A tyrosine on one helix of a salt-stress induced protein from Streptococcus offers a binder both an aromatic face and a hydroxyl group. All three binding loops of the starting nanobody, CDR1, CDR2 and CDR3, meet it. Every structure here is predicted, and every binding outcome is inferred from those structures rather than measured.

The target sequence: MMYQTTIKGDKRFHSLSEGYGAPVELFGYTEDGETPMSLVNIALASCVTMCLQSYFAKYQGIEELAIQVDSNYEEGHFTLAIHLPKDLILENEQELLAFVDNYCRVKKLFREDIKVDISLAK

The starting nanobody: QVKLEESGGGSVQAGGSLRLSCAASGHTFKDVIMGWFRQVPGKEREGVARIDVSLGITWYADSVRDRFTISQDNAKNTVYLQMNSLKLEDTAIYYCTLEYPDSDYEFKWNEVWGQGTQVTVSS

Backbone model:
Amino acid sequence: MMYQTTIKGDKRFHSLSEGYGAPVELFGYTEDGETPMSLVNIALASCVTMCLQSYFAKYQGIEELAIQVDSNYEEGHFTLAIHLPKDLILENEQELLAFVDNYCRVKKLFREDIKVDISLAK
Amino acid sequence: QVKLEESGGGSVQAGGSLRLSCAASGHTFKDVIMGWFRQVPGKEREGVARIDVSLGITWYADSVRDRFTISQDNAKNTVYLQMNSLKLEDTAIYYCTLEYPDSDYEFKWNEVWGQGTQVTVSS
Repeated sequence: MMYQTTIKGDKRFHSLSEGYGAPVELFGYTEDGETPMSLVNIALASCVTMCLQSYFAKYQGIEELAIQVDSNYEEGHFTLAIHLPKDLILENEQELLAFVDNYCRVKKLFREDIKVDISLAK
Repeated sequence: QVKLEESGGGSVQAGGSLRLSCAASGHTFKDVIMGWFRQVPGKEREGVARIDVSLGITWYADSVRDRFTISQDNAKNTVYLQMNSLKLEDTAIYYCTLEYPDSDYEFKWNEVWGQGTQVTVSS
């Protein structure tokens, strides 16, 4: 896999991306917008979401599914909570989570001492 | 480069059993989903069974659930489809399939198909 981007800054704690689509604007503080660390959090949550989409397409034949993933990062620990529609019949929670853990490439970029806990919300 | 060698097809009377085999070569037996589709002449092909070789996750079509069992032998890079209590409607060409994640596009899966093996169930 190969990815390229250009980041341009103009003032303290402000930058704008040039890449594959609409520019991403990044700041130094969450009060102003997304930050470098909040973007890592977004990338991980998005990767988990797309792995879930792949699982349901492959094993339950569902191509369109409402998925929400809440991701929190604190002191070397990502905690992700998956929310699925209440009327969805989930045949095997352990298989779902094992699939996500095995195929999430963004998660695999982190050092081994970074904890990533992924679970289904009730 | 990836090759699938299918075997085990043939003719059997209704209520009998057959075991299909599919050996994969030219690919590491990791992060791979293998399985079978079948096609009755004049109809669209349909999925029969699948197994994720790394995780052991299985899937079966409703029409074969409880009659067919998919399994693997990682030492031989081979998956098996045990077909029990065969019915006339199981008569079809059975195609082994192998899917693996694309190396360049992180959510794309590549597919490889075998040549197919005939299964014929008679009364």

Numbering runs sequentially along each chain, not by an antibody scheme, and that tyrosine is the target's Tyr103. Each round mutates the working design, the best nanobody so far.

If the starting nanobody is mutated by D104I, it is predicted to bind about as strongly. In CDR3, Asp104 only grazes target Met1, whereas isoleucine rests against it. Nearby, binder Ser103 trades its backbone hydrogen bond with Met1 for one with target Arg105. Gains and losses may cancel, and the mutation is not kept.

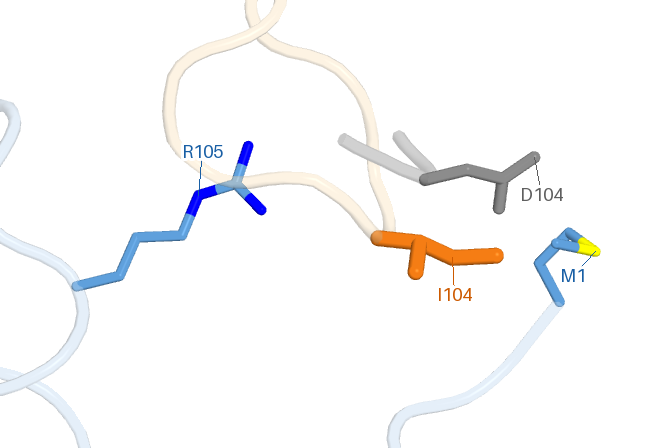
D104I beside target Met1 and Arg105, with the old side chain gray, the new one orange and target residues blue. Here and below, any dashes link polar atoms that lie close in one sampled model; the text counts only contacts that most of the models share.

Put simply, E106V leaves the modelled grip much as before. Glu106 in CDR3 lies against target Met1 and hydrogen-bonds to target Tyr3, which the shorter valine scarcely reaches. A new backbone hydrogen bond between binder Asp104 and Tyr3 may compensate. The working design stays as it is.

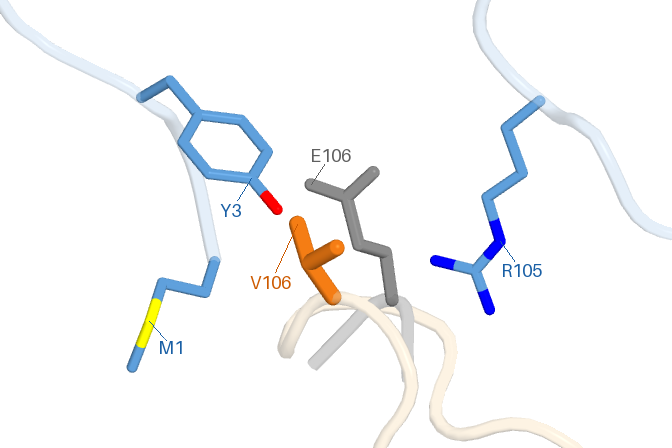
E106V with target Met1, Tyr3 and Arg105.

For predicted binding, the combination of D31G, R50K and L55I is beneficial. In CDR1, Gly31 makes a backbone hydrogen bond to target Tyr103, replacing the aspartate's contact with that residue and its hydrogen bond to target Asn102. Binder Ser54 bonds to Asn102 instead. In CDR2, position 50 remains at the fringe of target Lys58, and Ile55, like leucine, covers target Ala98, Phe99 and Asn102. This round cannot divide the credit, and all three mutations are carried forward.

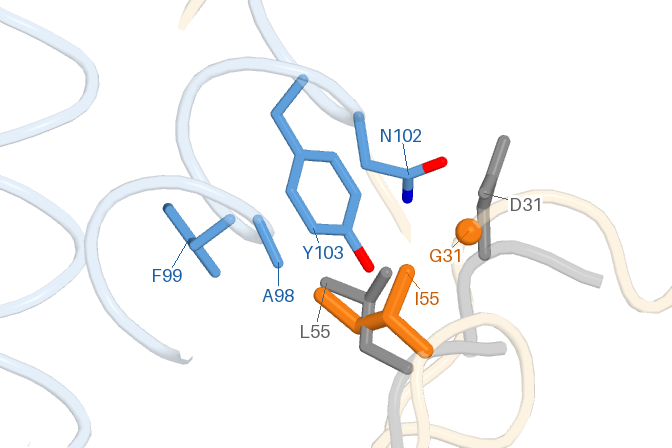
L55I and D31G with target Ala98, Phe99, Asn102 and Tyr103.

The variant with I55L and E99D shows a large loss in computed affinity. Leu55 meets the same target residues as isoleucine, and Asp99 in CDR3 retains the salt bridge to target Lys58. However, the pose shifts, breaking hydrogen bonds to target Asn102, Arg105 and Tyr3, while binder Asp104 gains a salt bridge to Arg105. The shorter acid may pull the nanobody out of register, though its effect is not separated from that of Leu55. Both are discarded.

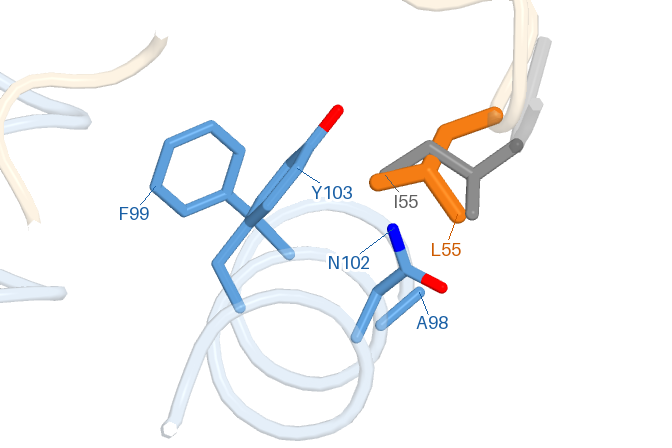
I55L with target Ala98, Phe99, Asn102 and Tyr103.

With G31D and K50R, the nanobody is expected to bind more strongly than the working design, which it replaces. Asp31 exchanges glycine's backbone bond for packing against target Tyr103 and a salt bridge to target Lys108. Arg50, unlike the peripheral lysine, lies along target Tyr59 and pairs with target Glu95.

Both mutations are reversions, so only L55I now distinguishes this design from the start and accounts for the net gain. Neither salt bridge appears in the starting model, which suggests that isoleucine's different branching changes how the loops settle.

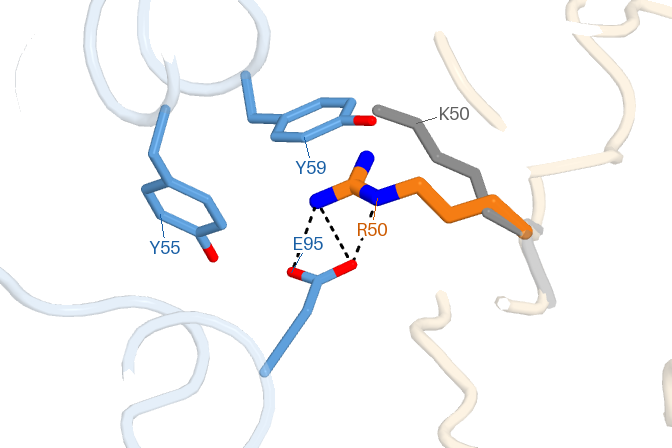
K50R with target Tyr55, Tyr59 and Glu95, the previous binder superimposed on the new pose.

The pair D31S and W109F seems to hurt predicted binding. Ser31 stays against target Tyr103 but exchanges the salt bridge with target Lys108 for a hydrogen bond to target Asn102. In CDR3, Phe109 meets target Lys58, Phe99 and Tyr103 as tryptophan does, with a smaller ring. Lost charge or reduced surface could be responsible, and neither mutation is retained.

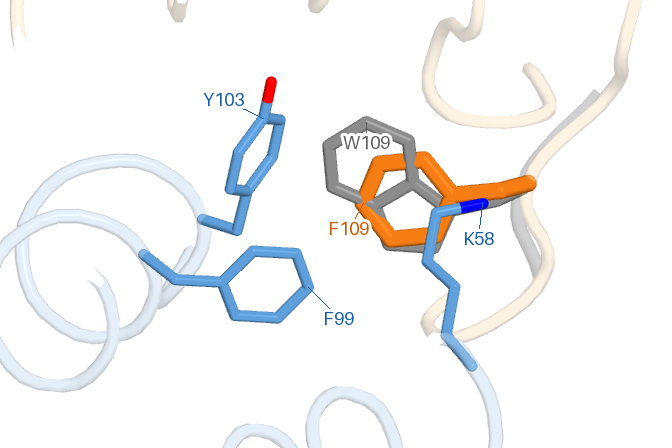
W109F with target Lys58, Phe99 and Tyr103.

If the working design receives S54T, it is predicted to bind less strongly. Serine and threonine at this CDR2 position both merely brush target Asn102, so local contacts do not explain the result. The added methyl group may act indirectly, since binder Asp31 loses its salt bridge and binder Ile33 moves from target Phe99 and Tyr103 to target Lys58. Serine stays.

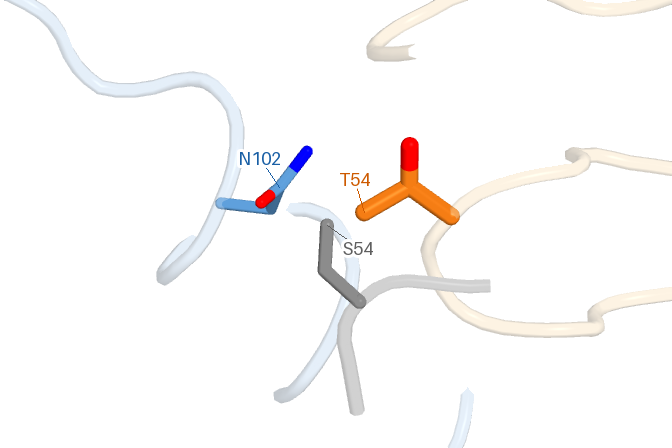
S54T beside target Asn102.

In short, D52I makes the nanobody stick more tightly in the model. Asp52 in CDR2 hydrogen-bonds to target Tyr103, while isoleucine nestles against target Ala98, Phe99 and Tyr103 together. Binder Ser54 also regains its bond to target Asn102. Stripping water from a carboxylate is costly, so a hydrocarbon probably suits this largely nonpolar patch better, even at the price of a hydrogen bond. Ile52 joins Ile55 in the working design.

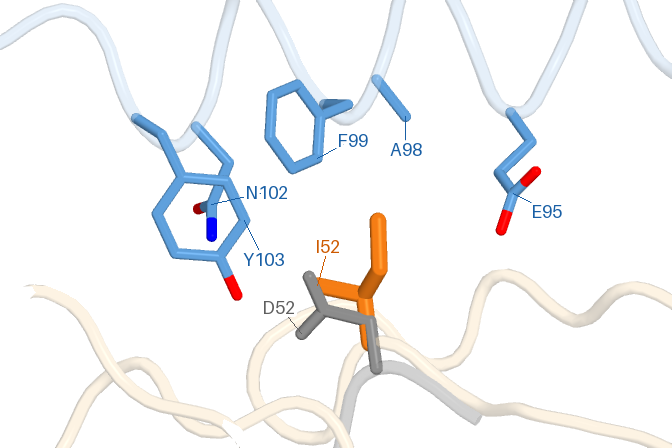
D52I with target Glu95, Ala98, Phe99, Asn102 and Tyr103.

For computed binding, P101G is harmful. Pro101 in CDR3 leans on target Tyr103, whereas glycine loses that contact and only skims target Arg105. Binder Ile55 also parts from target Asn102. Proline supplies a nonpolar ring and restrains the backbone, and the loop plausibly misses both services. Proline is retained.

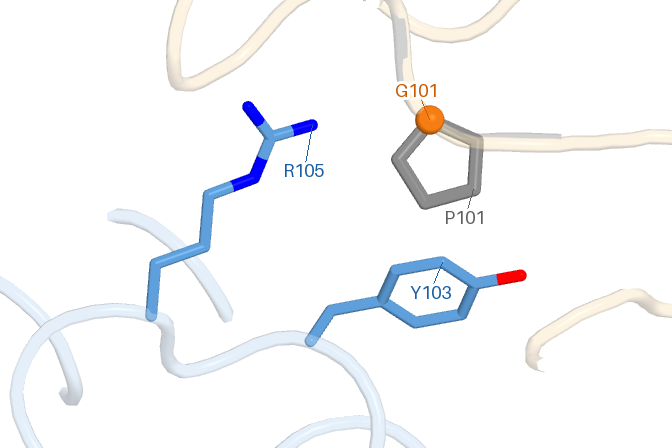
P101G with target Tyr103 and Arg105.

Variant E106L registers a loss in predicted affinity and is set aside. Leucine abandons glutamate's contacts with target Met1 and Tyr3 for packing and a backbone hydrogen bond at target Arg105. The backbone bond between binder Ser103 and Met1 also goes. Valine gives up much the same contacts without penalty in the starting design, so the cost may lie in leucine's greater bulk and new placement, or in the changed background.

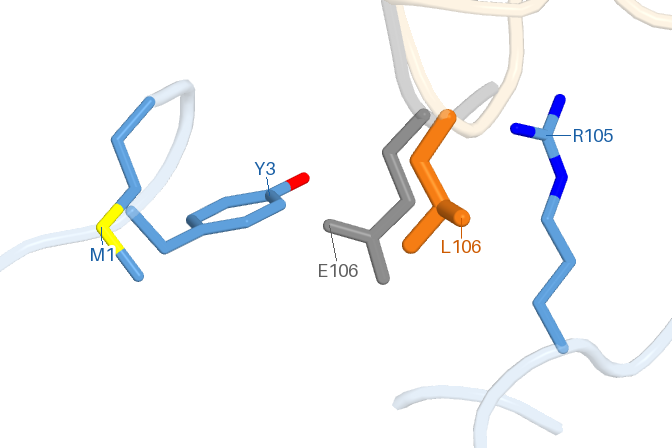
E106L with target Met1, Tyr3 and Arg105.

Carrying D102R and E106Y, the nanobody is expected to bind far more weakly than the working design. Arg102 in CDR3 preserves the backbone hydrogen bond to target Arg105, but puts a positive charge in place of a negative one near it. Tyr106 leaves target Met1 and Tyr3 for target Cys47 and Arg105, and binder Ser103 again releases Met1. Charge reversal and the bulky ring may both contribute, and neither is kept.

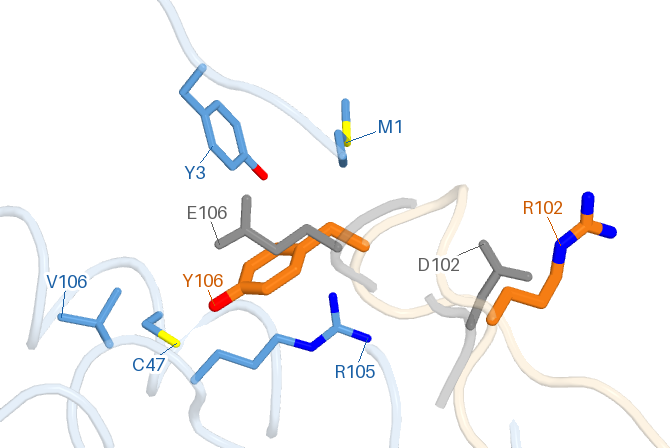
E106Y and D102R with target Met1, Tyr3, Cys47, Arg105 and Val106.

Together, D104E and W109Y appear to hurt modelled binding. Position 104 stays marginal to target Met1. Tyr109 holds on to target Lys58 but loses tryptophan's contacts with target Phe99 and Tyr103, and binder Ile52 also slips off Tyr103. Poorer coverage of these aromatic residues is the likelier cause, although the mutations are not tested apart. Both are dropped.

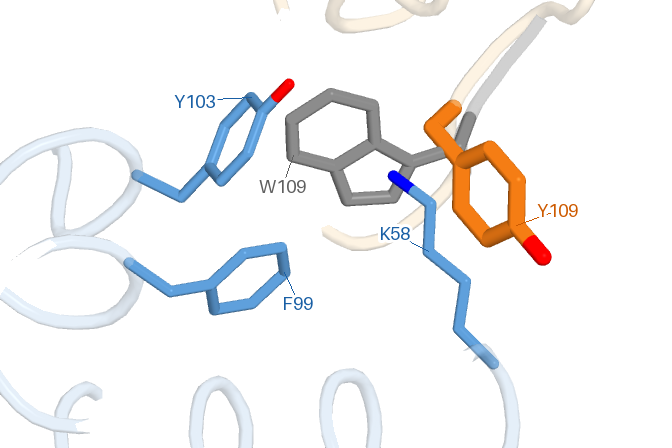
W109Y with target Lys58, Phe99 and Tyr103.

If D31G and E106W are introduced, the nanobody is predicted to bind far less strongly. Gly31 keeps the backbone bond to target Tyr103 but has no side chain to rest on it or reach target Lys108. Trp106 spreads over target Tyr3, Cys47 and Arg105, without glutamate's hydrogen bond or its contact with target Met1. The resemblance to the E106Y round suggests, without proving, that large rings fit poorly here. The working design is unchanged.

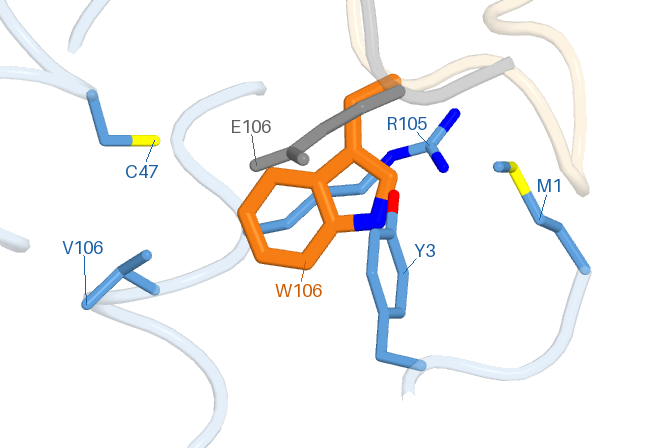
E106W with target Met1, Tyr3, Cys47, Arg105 and Val106.

Simply stated, D31N leaves the nanobody sticking about as tightly in the prediction. Asparagine retains the backbone bond to target Tyr103 while giving up the packing there and the salt bridge to target Lys108. That bridge therefore seems to be worth little, which shifts suspicion toward W109F and E106W in the earlier paired rounds. Asp31 remains.

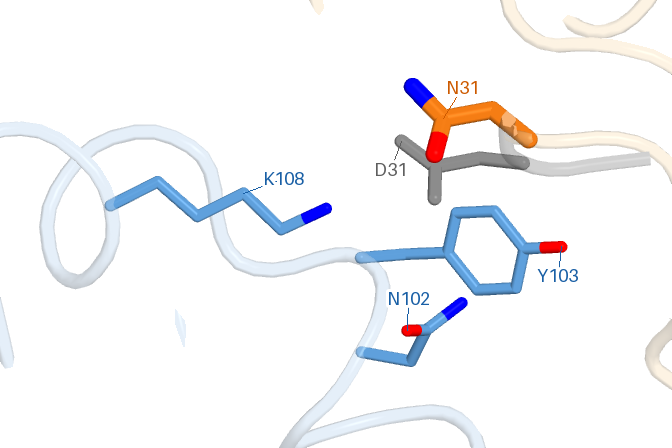
D31N with target Asn102, Tyr103 and Lys108.

For predicted binding, R50L is very harmful. Leucine still touches target Tyr59 but cannot form arginine's salt bridge with target Glu95. Binder Ser54, Ile57 and Thr58 lose contacts with target Asn102, Gln94 and Asn92, respectively, and binder Asp62 comes close to the like charge of target Glu91. Arginine probably secures CDR2 against this acidic stretch, and it is kept.

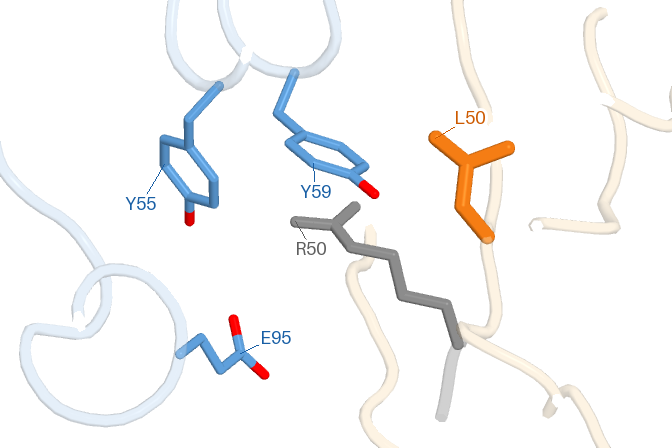
R50L with target Tyr55, Tyr59 and Glu95.

The variant with E106M and F107S shows a large loss in computed affinity. Met106 gives up target Met1 and Tyr3 and only grazes target Met50. Next along CDR3, Phe107 covers target Cys47 and Met50, whereas serine finds no lasting partner. Uncovering these nonpolar, sulfur-bearing side chains is plausibly costly, but each mutation's share is unknown. Neither is adopted.

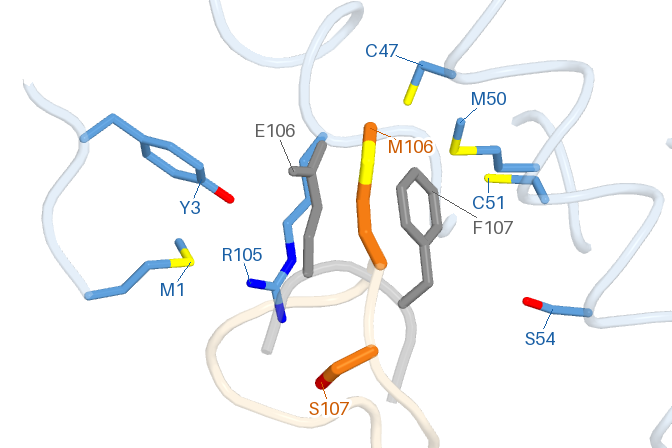
E106M and F107S with target Met1, Tyr3, Cys47, Met50, Cys51, Ser54 and Arg105.

The best design overall differs from the start only by D52I and L55I, and it is predicted to bind far more strongly, with a confidently modelled interface.

Its sequence: QVKLEESGGGSVQAGGSLRLSCAASGHTFKDVIMGWFRQVPGKEREGVARIIVSIGITWYADSVRDRFTISQDNAKNTVYLQMNSLKLEDTAIYYCTLEYPDSDYEFKWNEVWGQGTQVTVSS

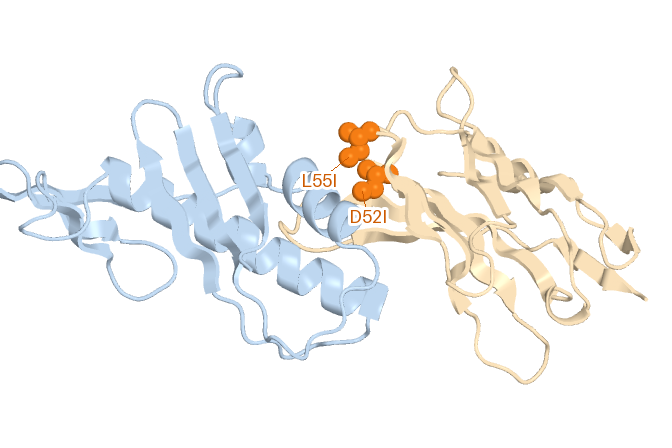
The whole final complex, with the target pale blue, the nanobody pale orange and side chains that differ from the start as orange spheres.

The predictions favor a binder that covers target Ala98, Phe99 and Tyr103 with nonpolar side chains. Isoleucine serves at binder position 52, with another at 55 against neighboring target Asn102, while binder Ile33, Pro101 and Trp109 complete the cover. Beside this patch, the models favor arginine at position 50 facing target Glu95, whereas the charge at position 31 appears dispensable. On evidence from paired mutations only, they also favor binder Glu99 opposite target Lys58 and binder Phe107 over target Cys47 and Met50. Binder Glu106 suits target Met1 and Tyr3, although valine is tolerated in the starting design.

The predictions argue against leucine at binder position 50 or 106, threonine at 54 and glycine at 101. Less certainly, they discourage large rings at 106, smaller rings at 109 and a positive charge at 102, near target Arg105.